# Tuning a helical minibinder against a Vibrio DUF3024 protein

The starting design was a helical minibinder of 75 residues, and it had no reliably modelled position on its target, a DUF3024 domain-containing protein from Vibrio sp. 10N.286.49.B3. Every structure and binding outcome here came from computation, not measurement.

Target sequence: MMITNIRHNRLMKLADDLCINRNQNHPVELGKSLFEPYPEGVEFLKAHYLLDSVHSEYTKPIARLVHDIVDETWLLWFVDEKEEWVVYPYLNQPASLEVLLTEIKYDPQGLIWG

Starting binder: SPREETIELFQRLLEALESGNYNLPDVFRLIIDLVRNGAMSKEAAKELKKAATARDIDAAVEIVRREYEAFEARQ

Computed backbone of the complex, before any changes:
């Protein structure tokens, strides 16, 4: 339980740093990178402001980074072209947390953040 | 109670699979919770993850029902 809390807090900090970095390097007017806690992991979201509503916000989840205790591994899930959640297929998984966060941060395939 | 929580997890897992409109992370989470509770073996969980990933609903439901009956028999 305490080890889980330490891992959780560290993961949230890493997700926050990732989103801060992406938001500094991408025009946030066209979509802002966010994250939320997710069971045994974190969910990343992209938020859009609707131009016809100054206070309206549209968000959608675009990636989930989850610890899988059955296999004792980390998995990155994303939304494919059919709008289905699948394991991200453009790197070998399971993989280390660092490798998966790097893929989310840089999105080299352009398929996570869009 | 732990028993009631486990029965609820089985029920939620069956409902998700039978809906035909499930996402895999949510299904995997329920499977993981059942393994953590000792109600499903890691071997059955891997079999179930494979069936759910392939969207083989009949196979997935059969695995869940088999594991639920085994759990009930141990009570």
């Amino acid at each position: 339980m305490m080890i889980t809390n330490i891992r959780h807090n560290r993961l949230m900090k890493l997700a926050d740093d990732l989103c801060i970095n992406r938001n500094q390097n991408h025009p946030v007017e066209l979509g802002k990178s966010l994250f939320e806690p997710y069971p045994e992991g974190v969910e990343f979201l992209k938020a859009h402001y609707l131009l016809d509503s100054v206070h309206s916000e549209y968000t959608k989840p675009i990636a989930r980074l989850v610890h899988d205790i059955v296999d004792e591994t980390w998995l990155l899930w994303f939304v494919d072209e059919k709008e289905e959640w699948v394991v991200y297929p453009y790197l070998n998984q399971p993989a280390s947390l660092e490798v998966l966060l790097t893929e989310i941060k840089y999105d080299p395939q352009g398929l996570i953040w869009g | 109670s732990p028993r009631e929580e486990t029965i609820e997890l089985f029920q939620r897992l069956l409902e998700a699979l039978e809906s035909g409109n499930y996402n895999l992370p949510d299904v995997f989470r329920l499977i993981i919770d059942l393994v953590r509770n000792g109600a499903m073996s890691k071997e059955a969980a891997k079999e179930l993850k494979k069936a759910a990933t392939a969207r083989d609903i009949d196979a997935a439901v059969e695995i869940v029902r088999r594991e639920y009956e085994a759990f009930e028999a141990r009570q």

Each candidate was built from and compared with the reference, the best design up to that point. Residues belong to the binder unless marked as the target's.

## L24M

Leu24, in helix 2, had no assignable partners. With methionine in its place, the binder was predicted to bind worse. The placement remained uncertain, so no contact explained the drop.

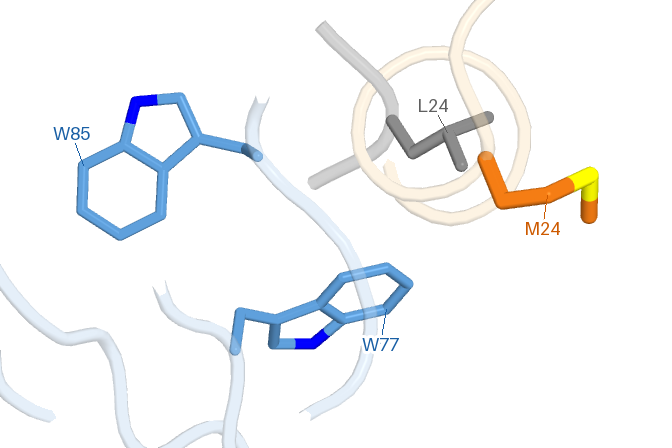
L24M near target Trp77 and Trp85, with the old side chain gray, the new one orange and target residues blue. Here and below, any dashes link polar atoms that lie close in one sampled model; the text counts only contacts that most of the models share.

## K42M

This change removed the charge of Lys42 in helix 3, also without known partners. It seemed to leave predicted affinity lower. Again, there was no dependable pose to interpret.

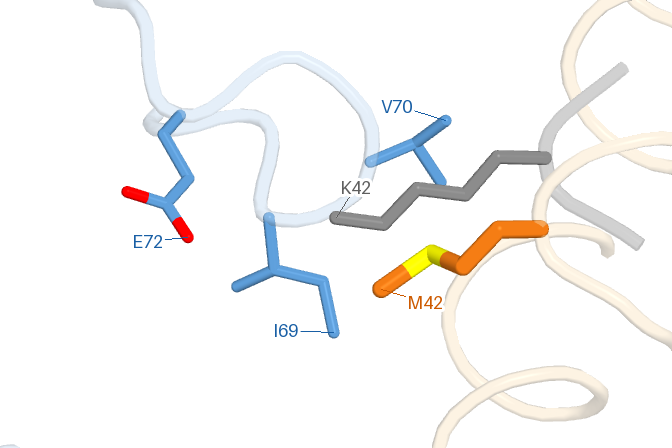
K42M near target Ile69, Val70 and Glu72.

## L24F

Leu24 next became an aromatic phenylalanine. The complex was expected to form less readily, and the larger side chain did not settle the binder's position.

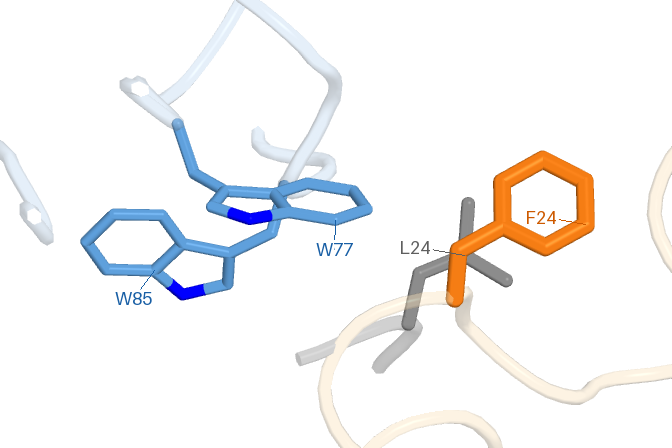
L24F near target Trp77 and Trp85.

## K49F

Lys49, in helix 3 and likewise without defined contacts, became phenylalanine. The change seemed to hurt predicted binding, and the docking stayed unresolved.

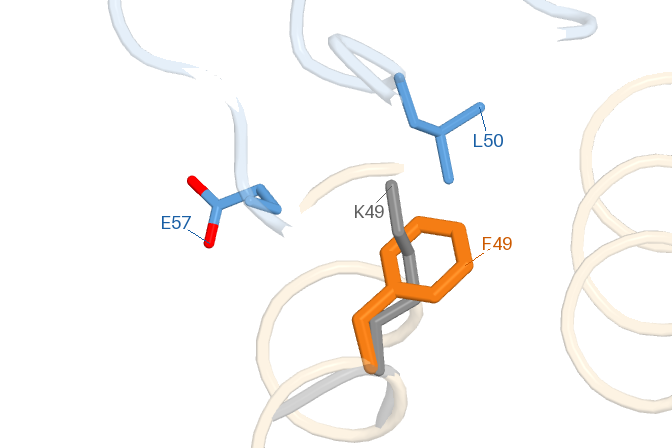
K49F near target Leu50 and Glu57, with the old binder superposed on the new pose.

## L24Y, I32L and K46G

This candidate changed Leu24 and Ile32 in helix 2 and Lys46 in helix 3, none with established partners. Its computed affinity fell below the reference's, still without a clear pose. Glycine can weaken a helix, but no single change could be blamed. The starting design remained the reference.

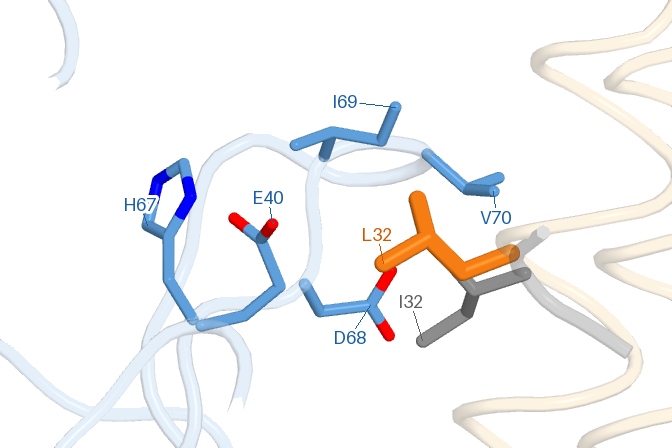
I32L near target Glu40, Asp68 and Ile69.

## P25H

Pro25, early in helix 2 and without assignable contacts, became histidine. I read the result as a large gain for predicted binding. A well-defined pose appeared, with His25 nestled against target Tyr38, Arg64, Trp77 and Trp85. Its ring probably suited this largely aromatic patch, though removing proline's backbone constraint may also have mattered. P25H was carried forward.

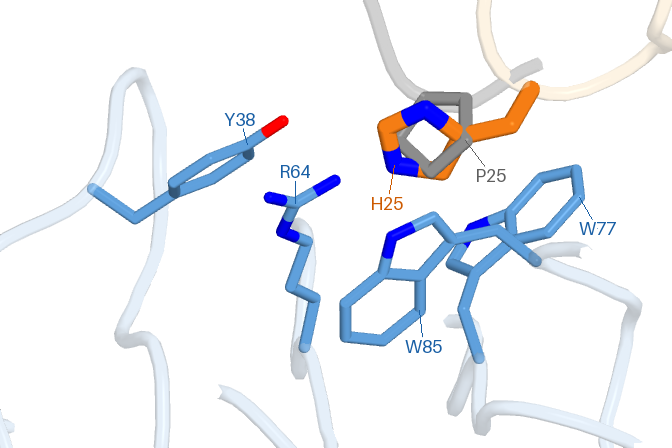
P25H among target Tyr38, Arg64, Trp77 and Trp85.

## R29M

Arg29, in helix 2, lay against target Pro39, hydrogen-bonded to its backbone and formed a salt bridge with target Glu40. With methionine there, the binder was predicted to bind better. Met29 gave up the polar bonds but touched target Tyr38 and Val66 as well as Pro39. Covering that nonpolar surface was apparently worth more than the charge pair, and R29M joined the reference.

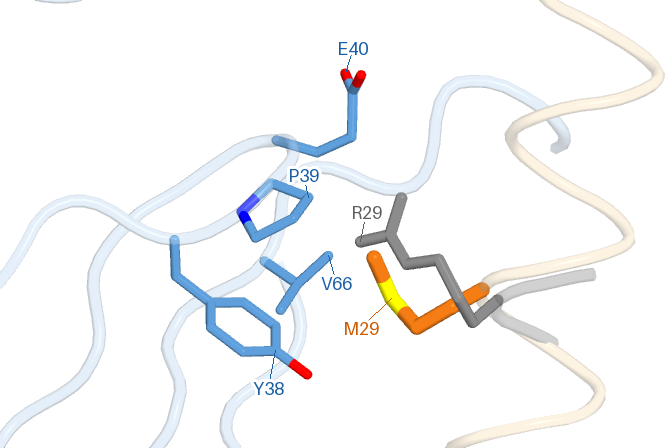
R29M beside target Tyr38, Pro39, Glu40 and Val66.

## I32W

Ile32 rested against target Glu40 and Asp68. Substituting tryptophan left predicted affinity far lower. Trp32 reached target Val66, Asp68 and Ile69 and hydrogen-bonded to Asp68, but Met29 lost target Val66 and Val35 lost target Val70. The bulky ring probably made its own contacts at its neighbours' expense.

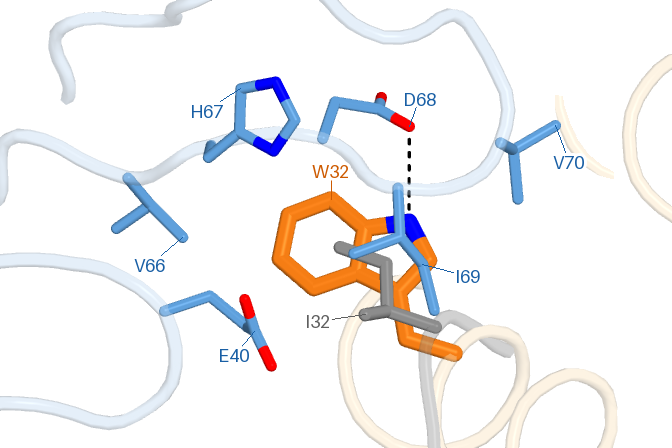
I32W near target Glu40, Val66, Asp68, Ile69 and Val70.

## H25K

His25, seated against target Tyr38, Arg64, Trp77 and Trp85, became lysine. The complex was expected to form much less readily, and the pose became uncertain again. A flexible, positive side chain may have fitted poorly beside target Arg64.

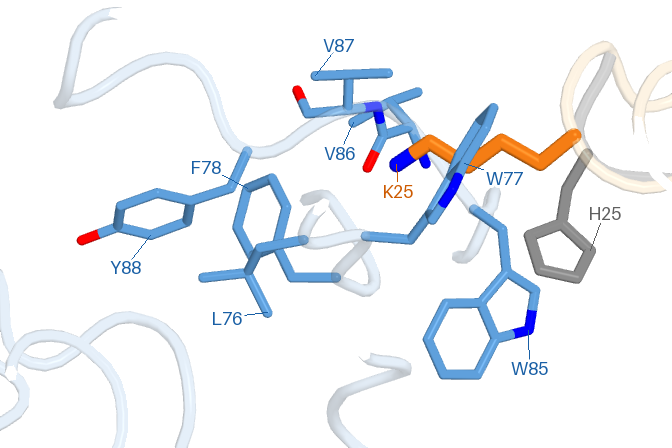
H25K near target Trp77, Trp85 and Val86, with the variant superposed on the earlier pose.

## K46P

Lys46 leaned on target Val70 from helix 3. Changing it to proline seemed to hurt predicted binding badly. Pro46 still touched that valine, but Lys42 lost its salt bridge to target Glu72. Proline cannot donate a backbone hydrogen bond, so it probably distorted the helix.

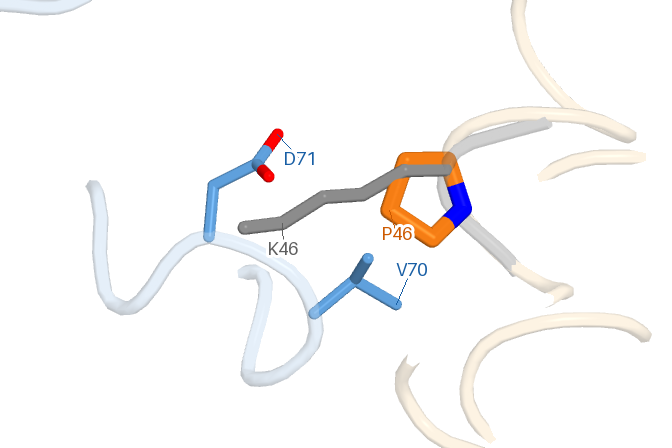
K46P beside target Val70 and Asp71.

## K46L

The same lysine, resting on target Val70, became leucine. Computed affinity was similar to the reference's, and the change was not kept. Leu46 preserved the contact, suggesting that this position needed a helix-friendly side chain more than a charge.

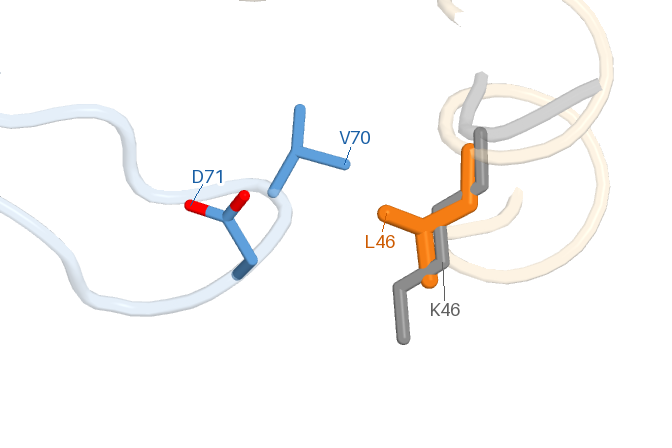
K46L beside target Val70 and Asp71.

## E8R

This change reversed the charge of Glu8, in helix 1, which had no persistent target contact. I read it as roughly a non-event for predicted binding. Arg8 found no partner either, and the reference stood.

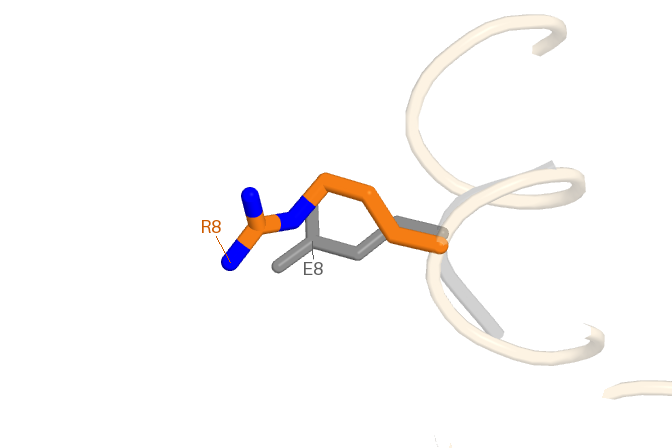
E8R, with no target residue close enough to show.

## F28M, I31V and K42F

Phe28 lay against target Trp77, Ile31 grazed target Val70, and Lys42 touched target Ile69 while pairing with target Glu72. With all three changed, the binder was predicted to bind far worse and lost its defined pose. Removing an aromatic contact and a salt bridge together was a plausible cause, but their shares could not be separated.

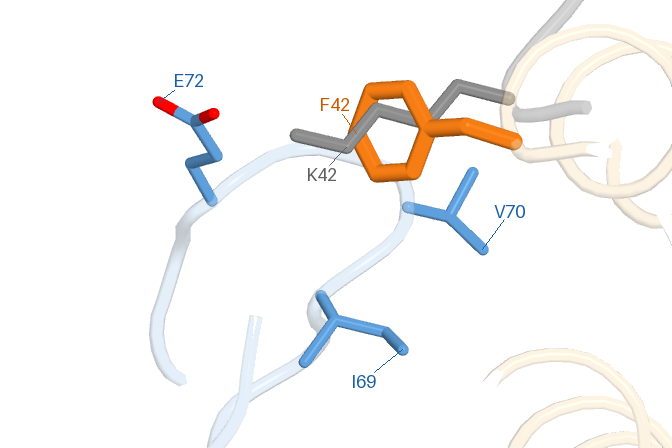
K42F near target Ile69, Val70 and Glu72.

## H25V

Valine replaced His25 on the patch formed by target Tyr38, Arg64, Trp77 and Trp85. This left predicted affinity about where it was, and histidine was retained. Val25 met target Trp77, Trp85 and Val86. Met29 shifted from target Tyr38 and Val66 to Trp77, which Phe28 no longer touched. A ring was thus apparently dispensable: a compact nonpolar residue could serve through repacking, where proline and lysine had not.

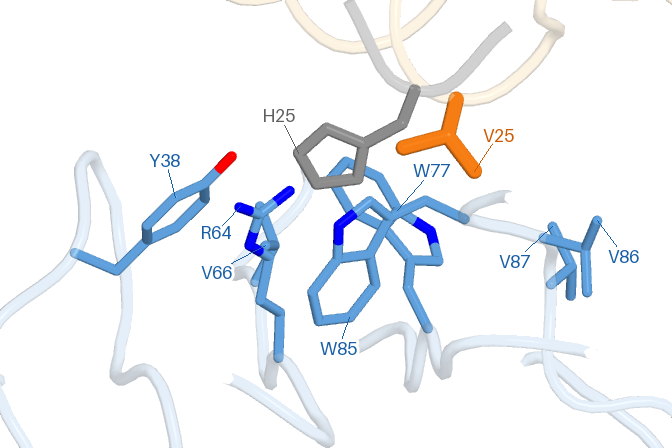
H25V among target Tyr38, Arg64, Trp77, Trp85 and Val86.

## N23G, R36A and K49P

Asn23, in a loop, brushed target Trp85, and Arg36 in helix 2 lay against target Glu40 in a salt bridge. Lys49 bridged target Asp68 and Asp71 and touched Val70. With the three changes, the complex was expected to form much less readily, and no reliable pose remained. Lost charge pairs and a proline in helix 3 could each have contributed.

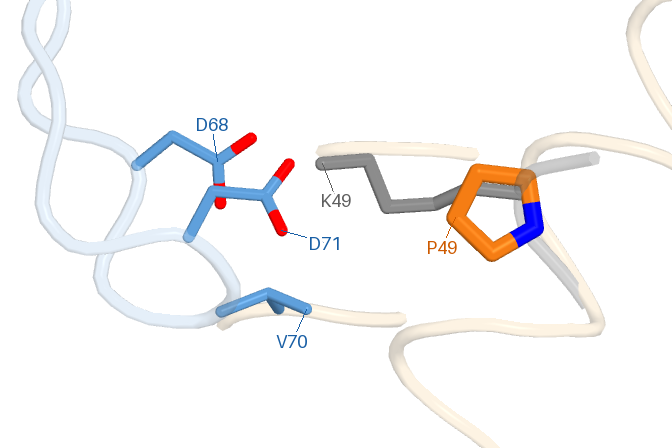
K49P near target Asp68, Val70 and Asp71, with the variant superposed on the earlier pose.

## I7T, N23Q and A59P

Ile7 in helix 1 and Ala59 in helix 4 had no lasting target contacts, while Asn23 skimmed target Trp85. Together, the changes seemed to help predicted binding, and all three entered the reference. Gln23 lightly touched target Glu84 as well as Trp85, whereas Thr7 and Pro59 stayed clear. Such faint contacts did not explain the gain or single out one change.

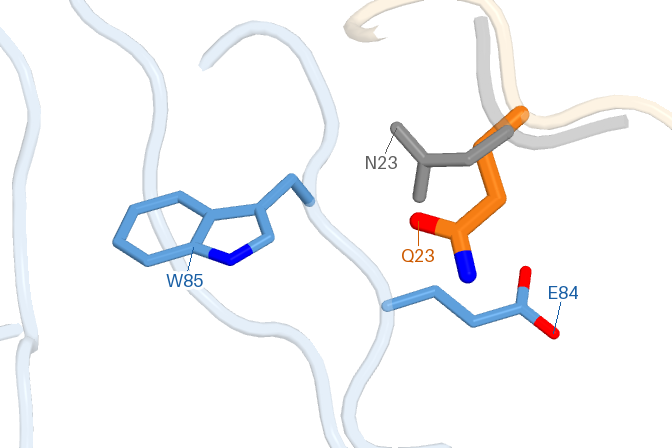
N23Q beside target Glu84 and Trp85.

## I57F

Ile57, in helix 4 with no steady target partner, became phenylalanine. Computed affinity was close to the reference's, so the change was dropped. Phe57 also stayed off the target, and added packing between Arg36 and target Glu40 brought no evident benefit.

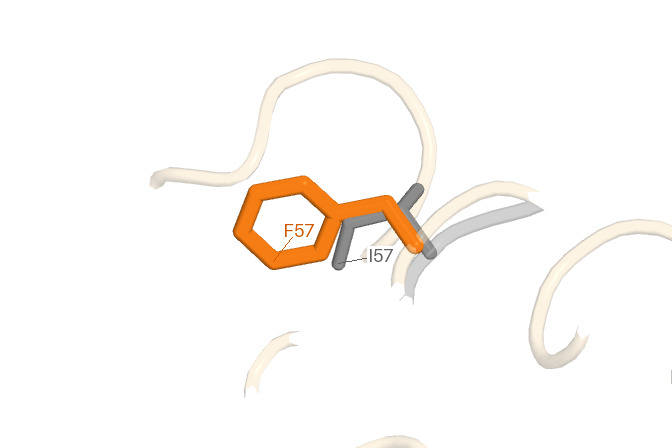
I57F, with no target residue close enough to show.

## I31G, I32R and R36Y

In helix 2, Ile31 just reached target Val70, Ile32 sat against target Glu40 and Asp68, and Arg36 paired with that glutamate. I read the combined changes as a large loss for predicted binding. Gly31 made no stable contact, Arg32 touched target Glu40 and hydrogen-bonded to the Pro39 backbone, and Tyr36 met target Met2. The salt bridge from position 36 was gone, and Met29 lost target Tyr38 and Pro39. The new contacts probably could not compensate, though no one change was isolated.

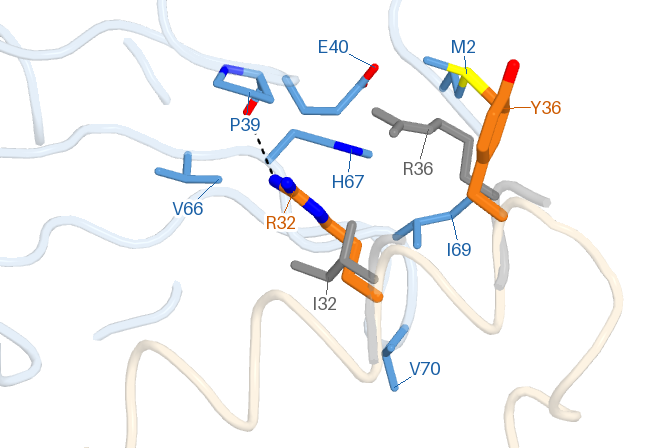
I32R and R36Y near target Met2, Pro39, Glu40 and Val66.

## Q23I

Gln23 made glancing contact with target Glu84 and Trp85. With isoleucine there, the binder was predicted to bind worse. Ile23 had no steady partner, suggesting that a longer polar side chain better suited this edge of the interface. That did not prove N23Q had caused the earlier gain.

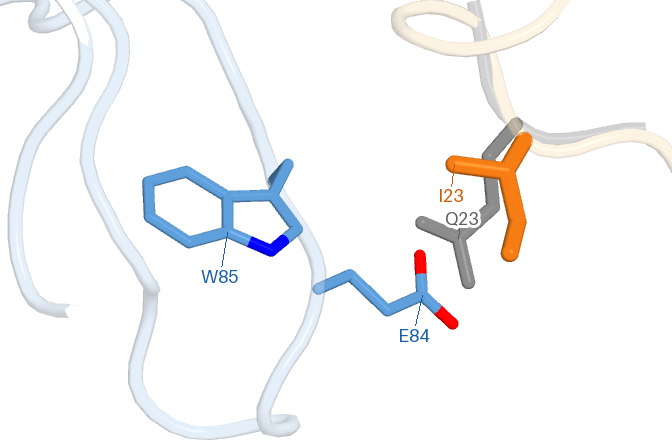
Q23I beside target Glu84 and Trp85.

## What this target wants

The best design carried I7T, N23Q, P25H, R29M and A59P. It had a confidently modelled interface and was predicted to bind far better than the start.

Final binder: SPREETTELFQRLLEALESGNYQLHDVFMLIIDLVRNGAMSKEAAKELKKAATARDIDPAVEIVRREYEAFEARQ

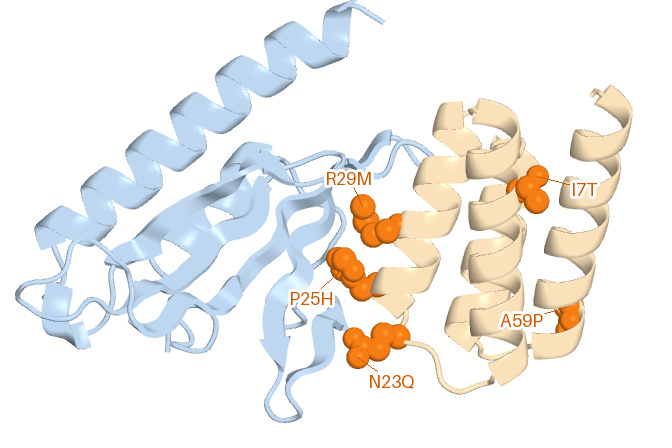
The final complex, with the target pale blue, the binder pale orange and side chains that differ from the start as orange spheres.

The predictions favored a binder that laid helix 2 across the target's aromatic and nonpolar surface. Position 25 did best with histidine, or about equally valine, against target Trp77 and Trp85. Methionine was preferred over arginine at 29, covering target Tyr38, Pro39 and Val66, and isoleucine over tryptophan at 32. Phe28 added packing on target Trp77, while Val35, Ala45 and either lysine or leucine at 46 gathered around target Val70.

The favored design also met the target's acidic residues with positive charges: Arg36 to target Glu40, Lys42 to target Glu72, and Lys49 to target Asp68 and Asp71. Once a pose existed, these were changed only in combinations, so their individual worth remained uncertain.

The predictions argued against proline or lysine at 25, excess bulk at 32, proline within helix 3 and isoleucine at 23. Single changes away from the interface, at 8 and 57, made little computed difference.